# Refining a minibinder against a bacterial histidine phosphatase family protein

The starting design is an 89-residue minibinder with four helices, set against a bacterial protein of the histidine phosphatase family. Every structure here is a computer model, and every binding outcome is a prediction drawn from such models rather than a measurement.

Target sequence: MEIVLIRHGQPEWMPNNIYTKNPGLTSLGNMQSEKSASVFEESSIDELWVSPLKRAQDTYTPFKDKNIAKSVHVYEWLQEMQDDEEEALYGKSSEEIMAFFAKRNSQSFEEWSEGNHGKYMEKFSKNIVSNLETELNNRGIISLDAKYDRRFDLSNSSFEKLMIISHAGTMSVLLSYFLNMPLYAWTWRKFLPRHTGHTTLKSTQISNGHFFRLKEFNNVSFTDSDEEQTY

Starting binder: MSLIERALFAEDESDLKKAIAYFEYDQIQQLANKYLKEGVSPEIRKKLEAILKKIKKLKPKVEKMGDKELKRVNDKALKVYKELKKLMQ

A model of the two together, with the target as the first chain:
């Protein structure tokens, strides 16, 4: 079983000099998405799950036009984290903002977990994991309880190849889930996905189940120059 | 890219200062565009358009700025933002 994770293309936050909270893609972002899709053949993906946000939908467009996936689902739980603390930093000095991040980066797990940001990030992560497990279970993929490892029973799986088009934060949660990594403050900083890059998880049999390996991370070999490789 | 997202990709304090410069410019652009959309006098419109034009020229240069320049830019941008916020009170 393979799971391909794709971060949306380069977003345009200021179309026509007007800020938008739900941007589509830049011209470069559309080109990245077209080239990213060009690697895949028609019907080569069994299911494609995609975020409803415009930048993810725009990234999906060339995949749709090539009929790359046999079925497609739009899931609200694949949206990016909302930054509820950023507005509180408006009007702050650079020194105050630096102190904010220094404090956040120096927190123990306990301090982080008790703070508003840590509680928000925990809720964000739990929502993704809960919905992911529900959708995997609906497709015959059963999570096996293991003390030190996240394993699955894949014997009744309804698909072999899944693609997920989402965001950097959401993708970090998905990777952490499948790789059995703790979800806390600096876990999201371990992965730096590029726009439209291909990240592949591949299952392998171990003991009485399966676990996922990170086979490929951030493959942008479909681009023609370094200028096309943004994050 | 939001300040929080840019902070995720920051490798050092210099990168974080650049993230702050983008954030300071973004908050000015957001407020100026809000006022332009709501409607302002011709004199205020001219000021807002001049600020937005200047930011459009400066923002791409942030990646090449050193720490002293970033501090100056961030201090000036914060002052502009505070002045804009008072403009329509």
């Amino acid at each position: 079983m393979e799971i391909v994770l794709i971060r949306h293309g380069q977003p345009e936050w200021m179309p026509n000099n007007i800020y938008t909270k739900n941007p589509g893609l830049t011209s470069l972002g559309n080109m990245q998405s077209e080239k990213s899709a060009s690697v895949f053949e028609e019907s080569s993906i069994d299911e494609l799950w995609v975020s409803p946000l415009k930048r993810a939908q725009d990234t999906y467009t060339p995949f749709k036009d090539k009929n790359i996936a046999k079925s497609v689902h739009v899931y609200e739980w694949l949206q990016e984290m909302q930054d509820d603390e950023e507005e509180a930093l408006y009007g702050k000095s650079s020194e105050e903002i630096m102190a904010f991040f220094a404090k956040r980066n120096s927190q123990s797990f306990e301090e982080w977990s008790e703070g508003n940001h840590g509680k928000y990030m925990e809720k964000f992560s739990k929502n993704i994991v809960s919905n992911l497990e529900t959708e995997l279970n609906n497709r015959g993929i059963i999570s096996l309880d293991a003390k030190y490892d996240r394993r699955f029973d894949l014997s009744n799986s309804s698909f072999e190849k899944l693609m997920i088009i989402s965001h950097a934060g959401t993708m970090s949660v998905l990777l952490s889930y499948f790789l059995n990594m703790p979800l806390y403050a600096w876990t999201w900083r371990k992965f730096l996905p590029r726009h439209t890059g291909h990240t592949t998880l591949k299952s392998t049999q171990i003991s009485n189940g399966h676990f996922f390996r990170l086979k490929e991370f951030n493959n942008v070999s479909f681009t023609d120059s370094d200028e096309e490789q943004t994050y | 890219m939001s300040l929080i997202e840019r902070a995720l990709f920051a490798e050092d304090e210099s990168d974080l200062k650049k993230a702050i410069a983008y954030f300071e410019y973004d908050q000015i652009q957001q407020l100026a565009n809000k006022y332009l959309k709501e409607g302002v006098s011709p004199e205020i419109r001219k000021k807002l358009e001049a600020i937005l034009k200047k930011i459009k020229k400066l923002k791409p240069k942030v990646e090449k700025m050193g720490d002293k320049e970033l501090k100056r830019v961030n201090d000036k941008a914060l002052k502009v933002y505070k002045e804009l916020k008072k403009l329509m009170q």

Binder helix 1 lies against target D83, E86, F101 and L192. Helix 2 runs along a hydrophobic patch formed by target L89, Y90, I97 and M98, then reaches the target loop bearing M14, N17, I18 and Y19. Helix 4 covers target G91 through E95. Each trial makes a pair of substitutions in the template, the best design so far, and is compared with it.

## Helix 1 and the far end of helix 2

The first trial is I4T/Q29A. Binder I4 packs on target D83 and F101, and Q29 on target M14. Predicted affinity holds steady. T4 hydrogen-bonds to D83 and A29 still touches M14, but binder L3 loses its hold on target E86, so gains and losses may cancel.

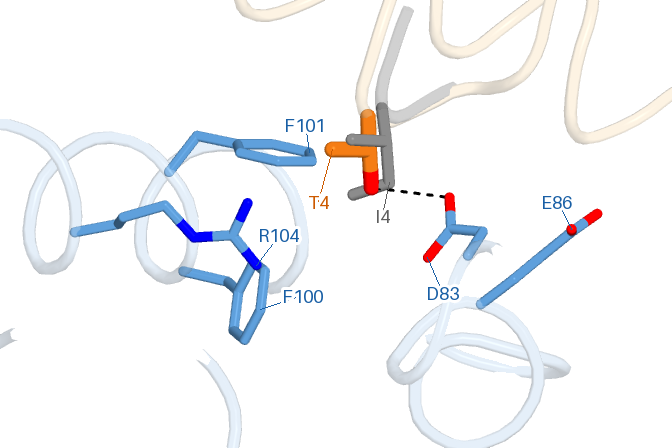
I4T beside target D83, E86 and F101, with the old side chain gray, the new one orange and target residues blue. These views use one predicted model apiece and draw its polar contacts as dashes; the text counts only contacts that most of the models share.

In L8E/I55V, binder L8 only grazes target W188, R189 and L192, while I55 has no lasting contact. The variant scores level with the template. E8 forms a salt bridge with target R104, and V55 stays clear of the target. An exposed charge pair may barely repay the cost of shedding water.

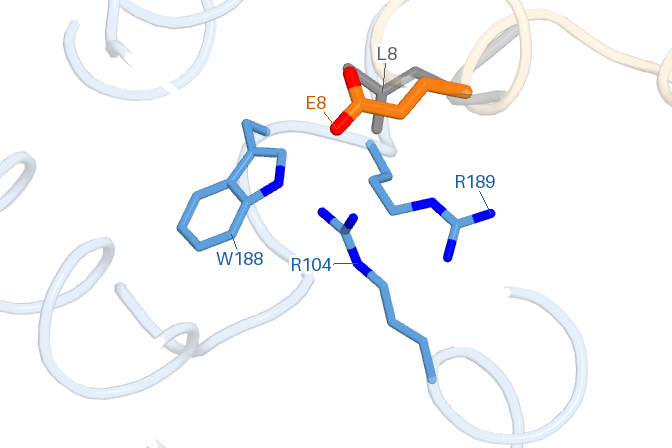
L8E with target R104, W188 and R189.

Next comes N33T/K59D. Binder N33 hydrogen-bonds to the backbone of target N17 and packs on I18; K59 makes no steady contact. Predicted binding is essentially unchanged. The pose shifts and neither new residue engages the target, while helix 1 trades some contacts for others.

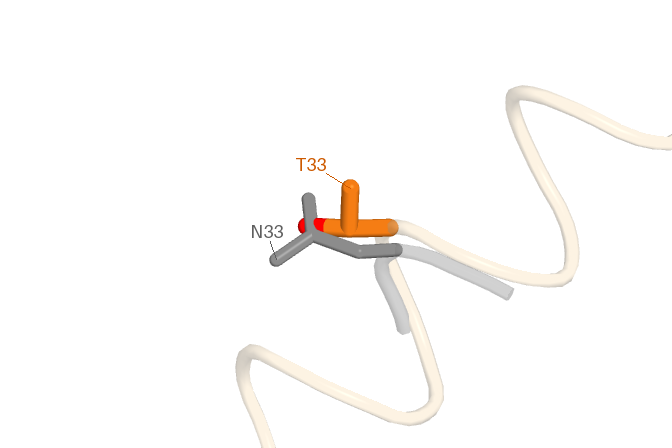
N33T, with the old binder laid onto the new pose and no target residue near enough to draw.

## Helix 4 and the flanking contacts

L78I/Y81R alters binder L78, which rests on target G91, K92 and S93, and Y81, which rests on G91. Predicted affinity falls sharply. The complex cannot be modeled with confidence, so there are no new contacts to interpret. Glycine leaves its backbone exposed, and leucine and a flat ring may cover it better than their replacements.

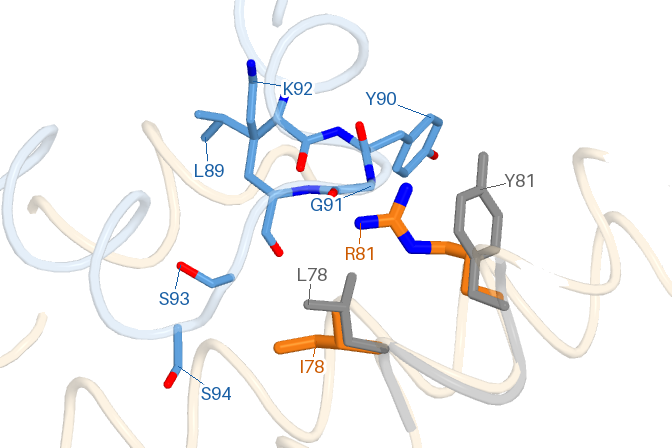
L78I/Y81R laid onto the earlier design's pose, near target Y90 through S94.

L8Q/N74T revisits the loosely placed binder L8 and changes N74, which packs on target S94. The substitutions neither improve nor impair predicted binding. Q8 only brushes the target around W188 and R189, and T74 barely reaches S94, suggesting that neither original side chain contributes much.

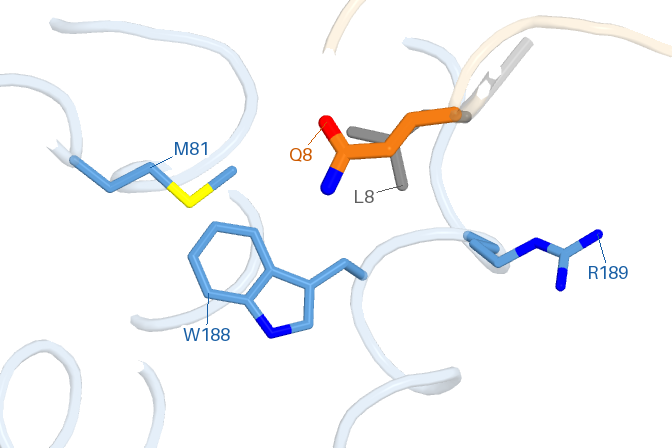
L8Q with target M81, W188 and R189.

I4T/N33T combines two earlier substitutions, at binder I4, against target D83 and F101, and N33, against target N17 and I18. This variant is a better predicted binder and becomes the template. T4 hydrogen-bonds to D83, T33 packs on N17 and I18, and binder Q30 gains a hydrogen bond to the backbone of target Y19. A hydroxyl plausibly suits aspartate better than a hydrocarbon does. Yet each substitution was neutral with another partner, so neither earns the credit alone.

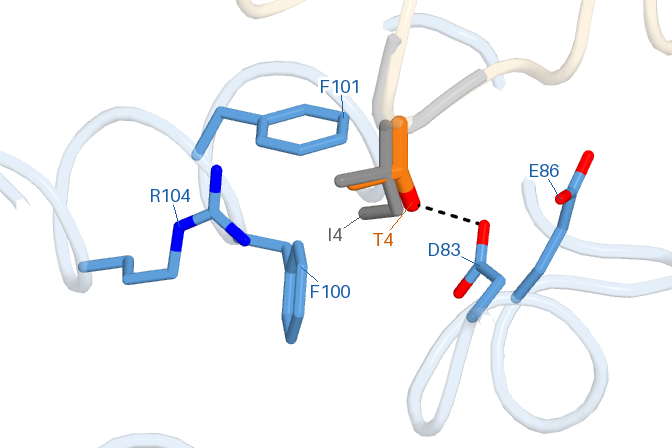
I4T with target D83, E86 and F101.

## The middle of helix 2 and its neighbors

In E24N/D26F, binder E24 skims target K92 and S94, and D26 touches target M14. The pair scores below the template. N24 makes no steady contact, while F26 spreads across target M14, Y19 and Y90. Binder Q30's bond to Y19 disappears, as do contacts from Q29 and N74, so the ring may crowd its neighbors.

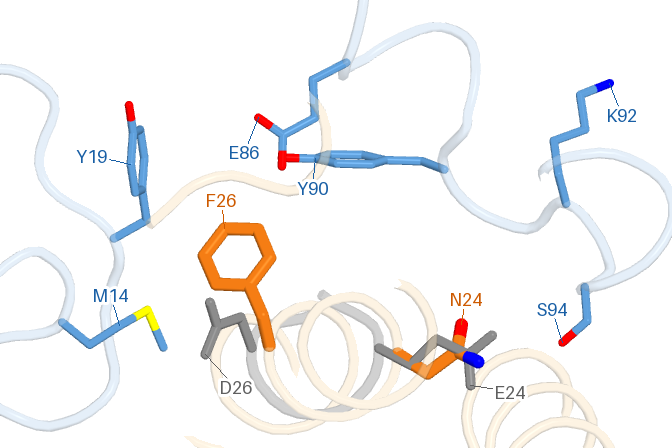
E24N/D26F with target M14, Y19, Y90, K92 and S94.

L78V/Y81H returns to the binder residues covering target G91 through S93. The result is a much poorer predicted binder. V78 and H81 hardly reach the target, and binder F23 loses its packing on target L89, Y90 and I97. The smaller side chains seem unable to keep the central interface seated.

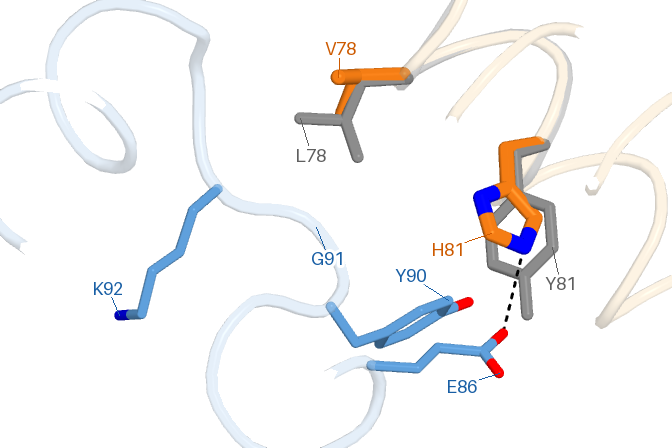
L78V/Y81H near target Y90, G91 and K92, with the old binder laid onto the new pose.

F9Y/E13A changes binder F9, now against target R7 and L192, and E13, against target M98. Predicted affinity stays where it was. Y9 keeps the L192 contact, and A13 barely meets M98. Binder L16, K17 and I20 also surround that methionine, which may make E13 dispensable.

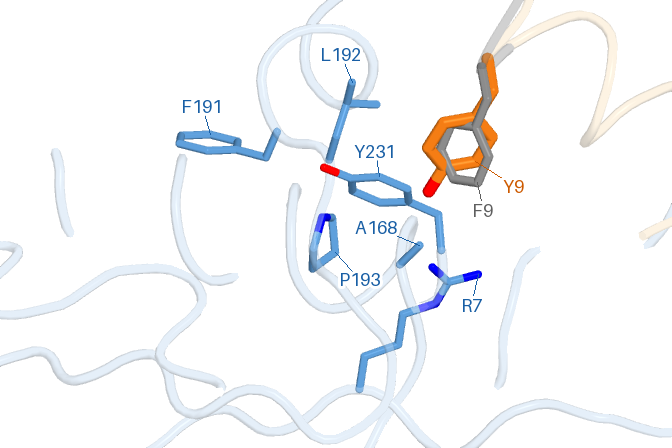
F9Y with target R7, L192 and Y231.

In E5I/I20M, binder E5 forms a salt bridge with target R7 but also lies near the like-charged E80; I20 nestles among target S94, I97 and M98. The variant scores far below the template. I5 packs on target E80 and M81, and M20 keeps the same partners, while binder L3 moves from target E86 to D83. Burying an acid against isoleucine may be costly, or flexible methionine may fit the patch less well. The trial cannot separate these explanations.

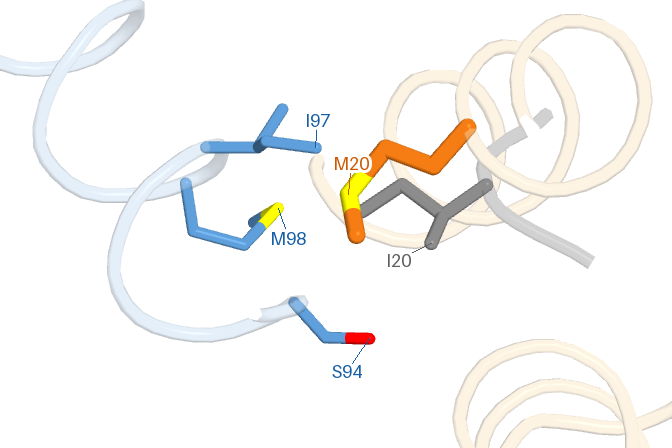
I20M with target S94, I97 and M98.

L3I/L78Y replaces binder L3, which packs on target E86, L89 and F101 and makes a backbone hydrogen bond to E86, along with L78 over target G91 through S93. Predicted binding hardly moves. I3 keeps the packing without that bond, and Y78 covers K92 and S93. Position 78 apparently has room for a ring.

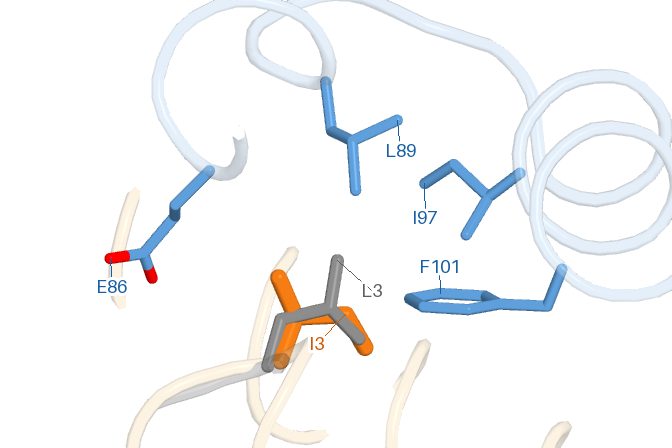
L3I with target E86, L89, I97 and F101.

## The target's M14 loop and W188 helix

In Q29A/K56A, binder Q29 touches target N17 in the template, and K56 has no stable partner. Predicted affinity rises, and both substitutions are carried forward. A29 packs on target M14 and Y19, and A56 also meets M14. At the other end, the backbones of binder L3 and T4 hydrogen-bond to target D83. Trimming two long polar side chains probably lets the loop settle closer, though Q29A brought no gain when paired with I4T.

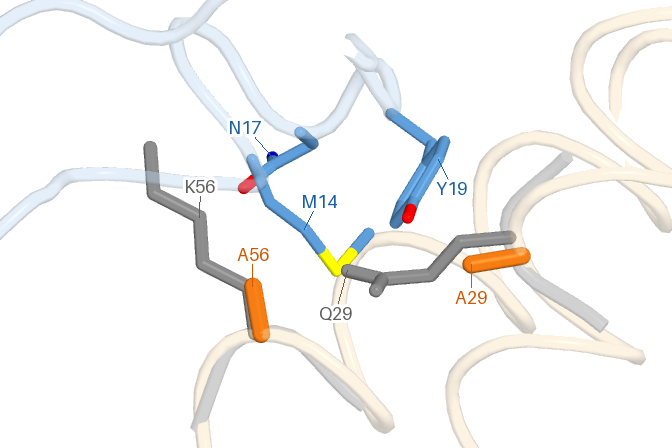
Q29A/K56A with target M14, N17 and Y19, the old binder laid onto the new pose.

L8E/N74M follows, with binder L8 now packed on target A185 and R189, and N74 on target S94. The variant scores above the template and replaces it. E8 hydrogen-bonds to target H117 and, through a backbone bond, to R189, on which it also packs. M74 rests on S94, and binder F23 regains contact with target E86. L8E was neutral earlier, so the gain could reflect its new surroundings, the methionine, or both.

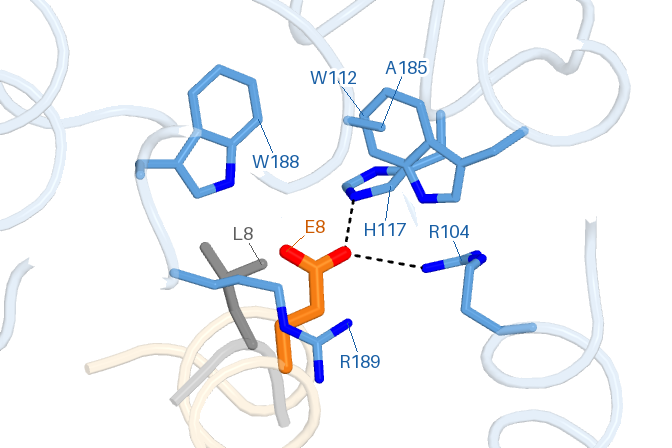
L8E with target R104, H117, W188 and R189.

## Around target Y19, Y90 and G91

In Q27L/L36I, binder Q27 packs on target Y90 and hydrogen-bonds to the G91 backbone, while L36 grazes target I18. The two designs score alike. L27 keeps the packing but not the bond, binder Q30 loses its bond to Y90, and I36 remains marginal. Nonpolar contact may make up for the lost polar ones.

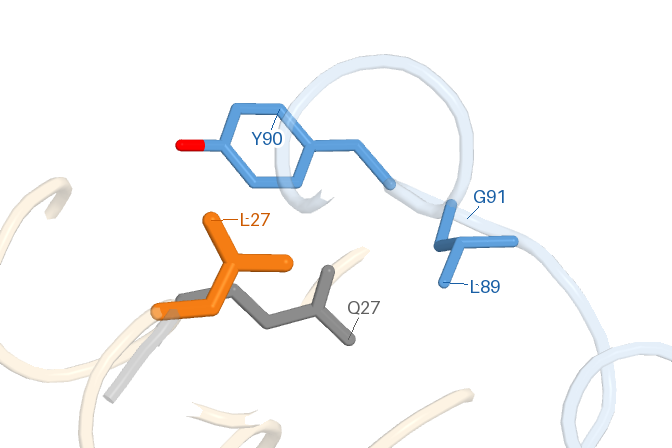
Q27L with target L89, Y90 and G91.

T33W/Y81H alters binder T33, which packs on target I18 and hydrogen-bonds to the Y19 backbone, and Y81, which covers target Y90 and G91. The pair is predicted to impair binding severely. No reliable pose emerges. Tryptophan may be too bulky for the loop, but Y81H has already appeared in a large loss and could be responsible by itself.

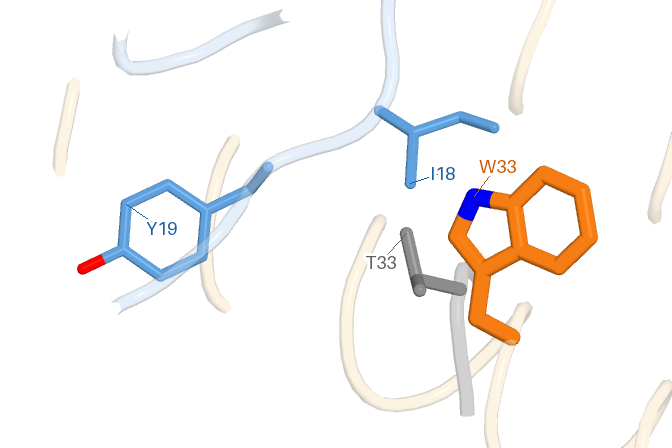
T33W with target I18 and Y19.

For E5N/K82Y, binder E5 sits near target E80, now without its salt bridge, and K82 scarcely touches target G91. Predicted affinity is about the same. N5 removes the like-charge pairing but makes little contact, and Y82 packs on G91 and hydrogen-bonds to its backbone. The contacts do not explain why this brings no gain.

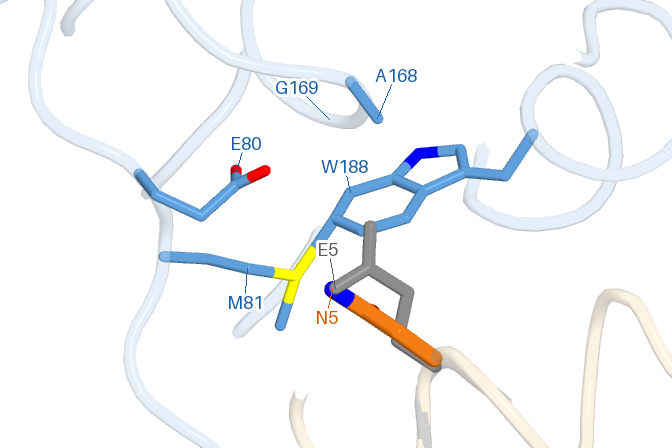
E5N with target E80, M81 and W188.

A29I/K59V changes binder A29, tucked against target M14 and Y19, and K59, which brushes target W13. Predicted affinity drops steeply. I29 touches the same residues and V59 grazes M14, but binder T33 loses its bond to Y19 and I55 leaves M14. The branched isoleucine probably wedges the loop away, although K59V may contribute.

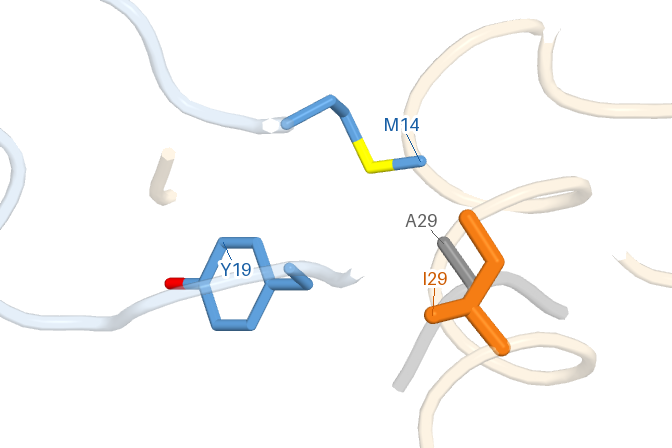
A29I with target M14 and Y19.

## What the target wants

The best design carries I4T, L8E, Q29A, N33T, K56A and N74M. It scores far above the start, and its interface is modeled with confidence.

Final binder: MSLTERAEFAEDESDLKKAIAYFEYDQIAQLATKYLKEGVSPEIRKKLEAILKKIAKLKPKVEKMGDKELKRVMDKALKVYKELKKLMQ

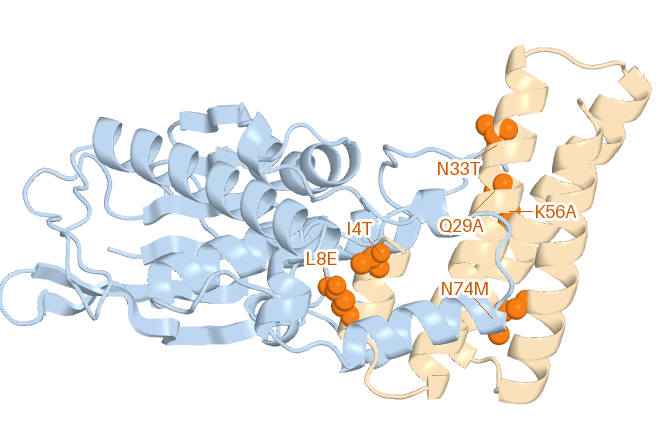
The final complex, with the target pale blue, the binder pale orange and the side chains that differ from the start as orange spheres.

The predictions favor a hydrophobic center, with binder L3, A7, L16, I20 and F23 covering target L89, Y90, I97, M98 and F101. Over the target's G91 loop they favor tyrosine at binder position 81 and leucine, or tyrosine, at 78. Every variant that replaced Y81 fared far worse, though always with a second substitution.

Against the target's M14 loop, the models prefer small binder side chains: alanine at 29 and 56, and threonine at 33. Along helix 1 they favor polar partners, T4 for target D83 and E8 for target H117 and R189, the latter together with M74 on target S94. These gains all came in pairs and appear to depend on context.

The predictions argue against bulk at binder positions 26, 29 and 33, short branched residues at 78, and the combination E5I/I20M. Positions 9, 13, 27, 36 and 82 tolerate the substitutions tried, but extra contacts there or elsewhere do not by themselves raise predicted affinity.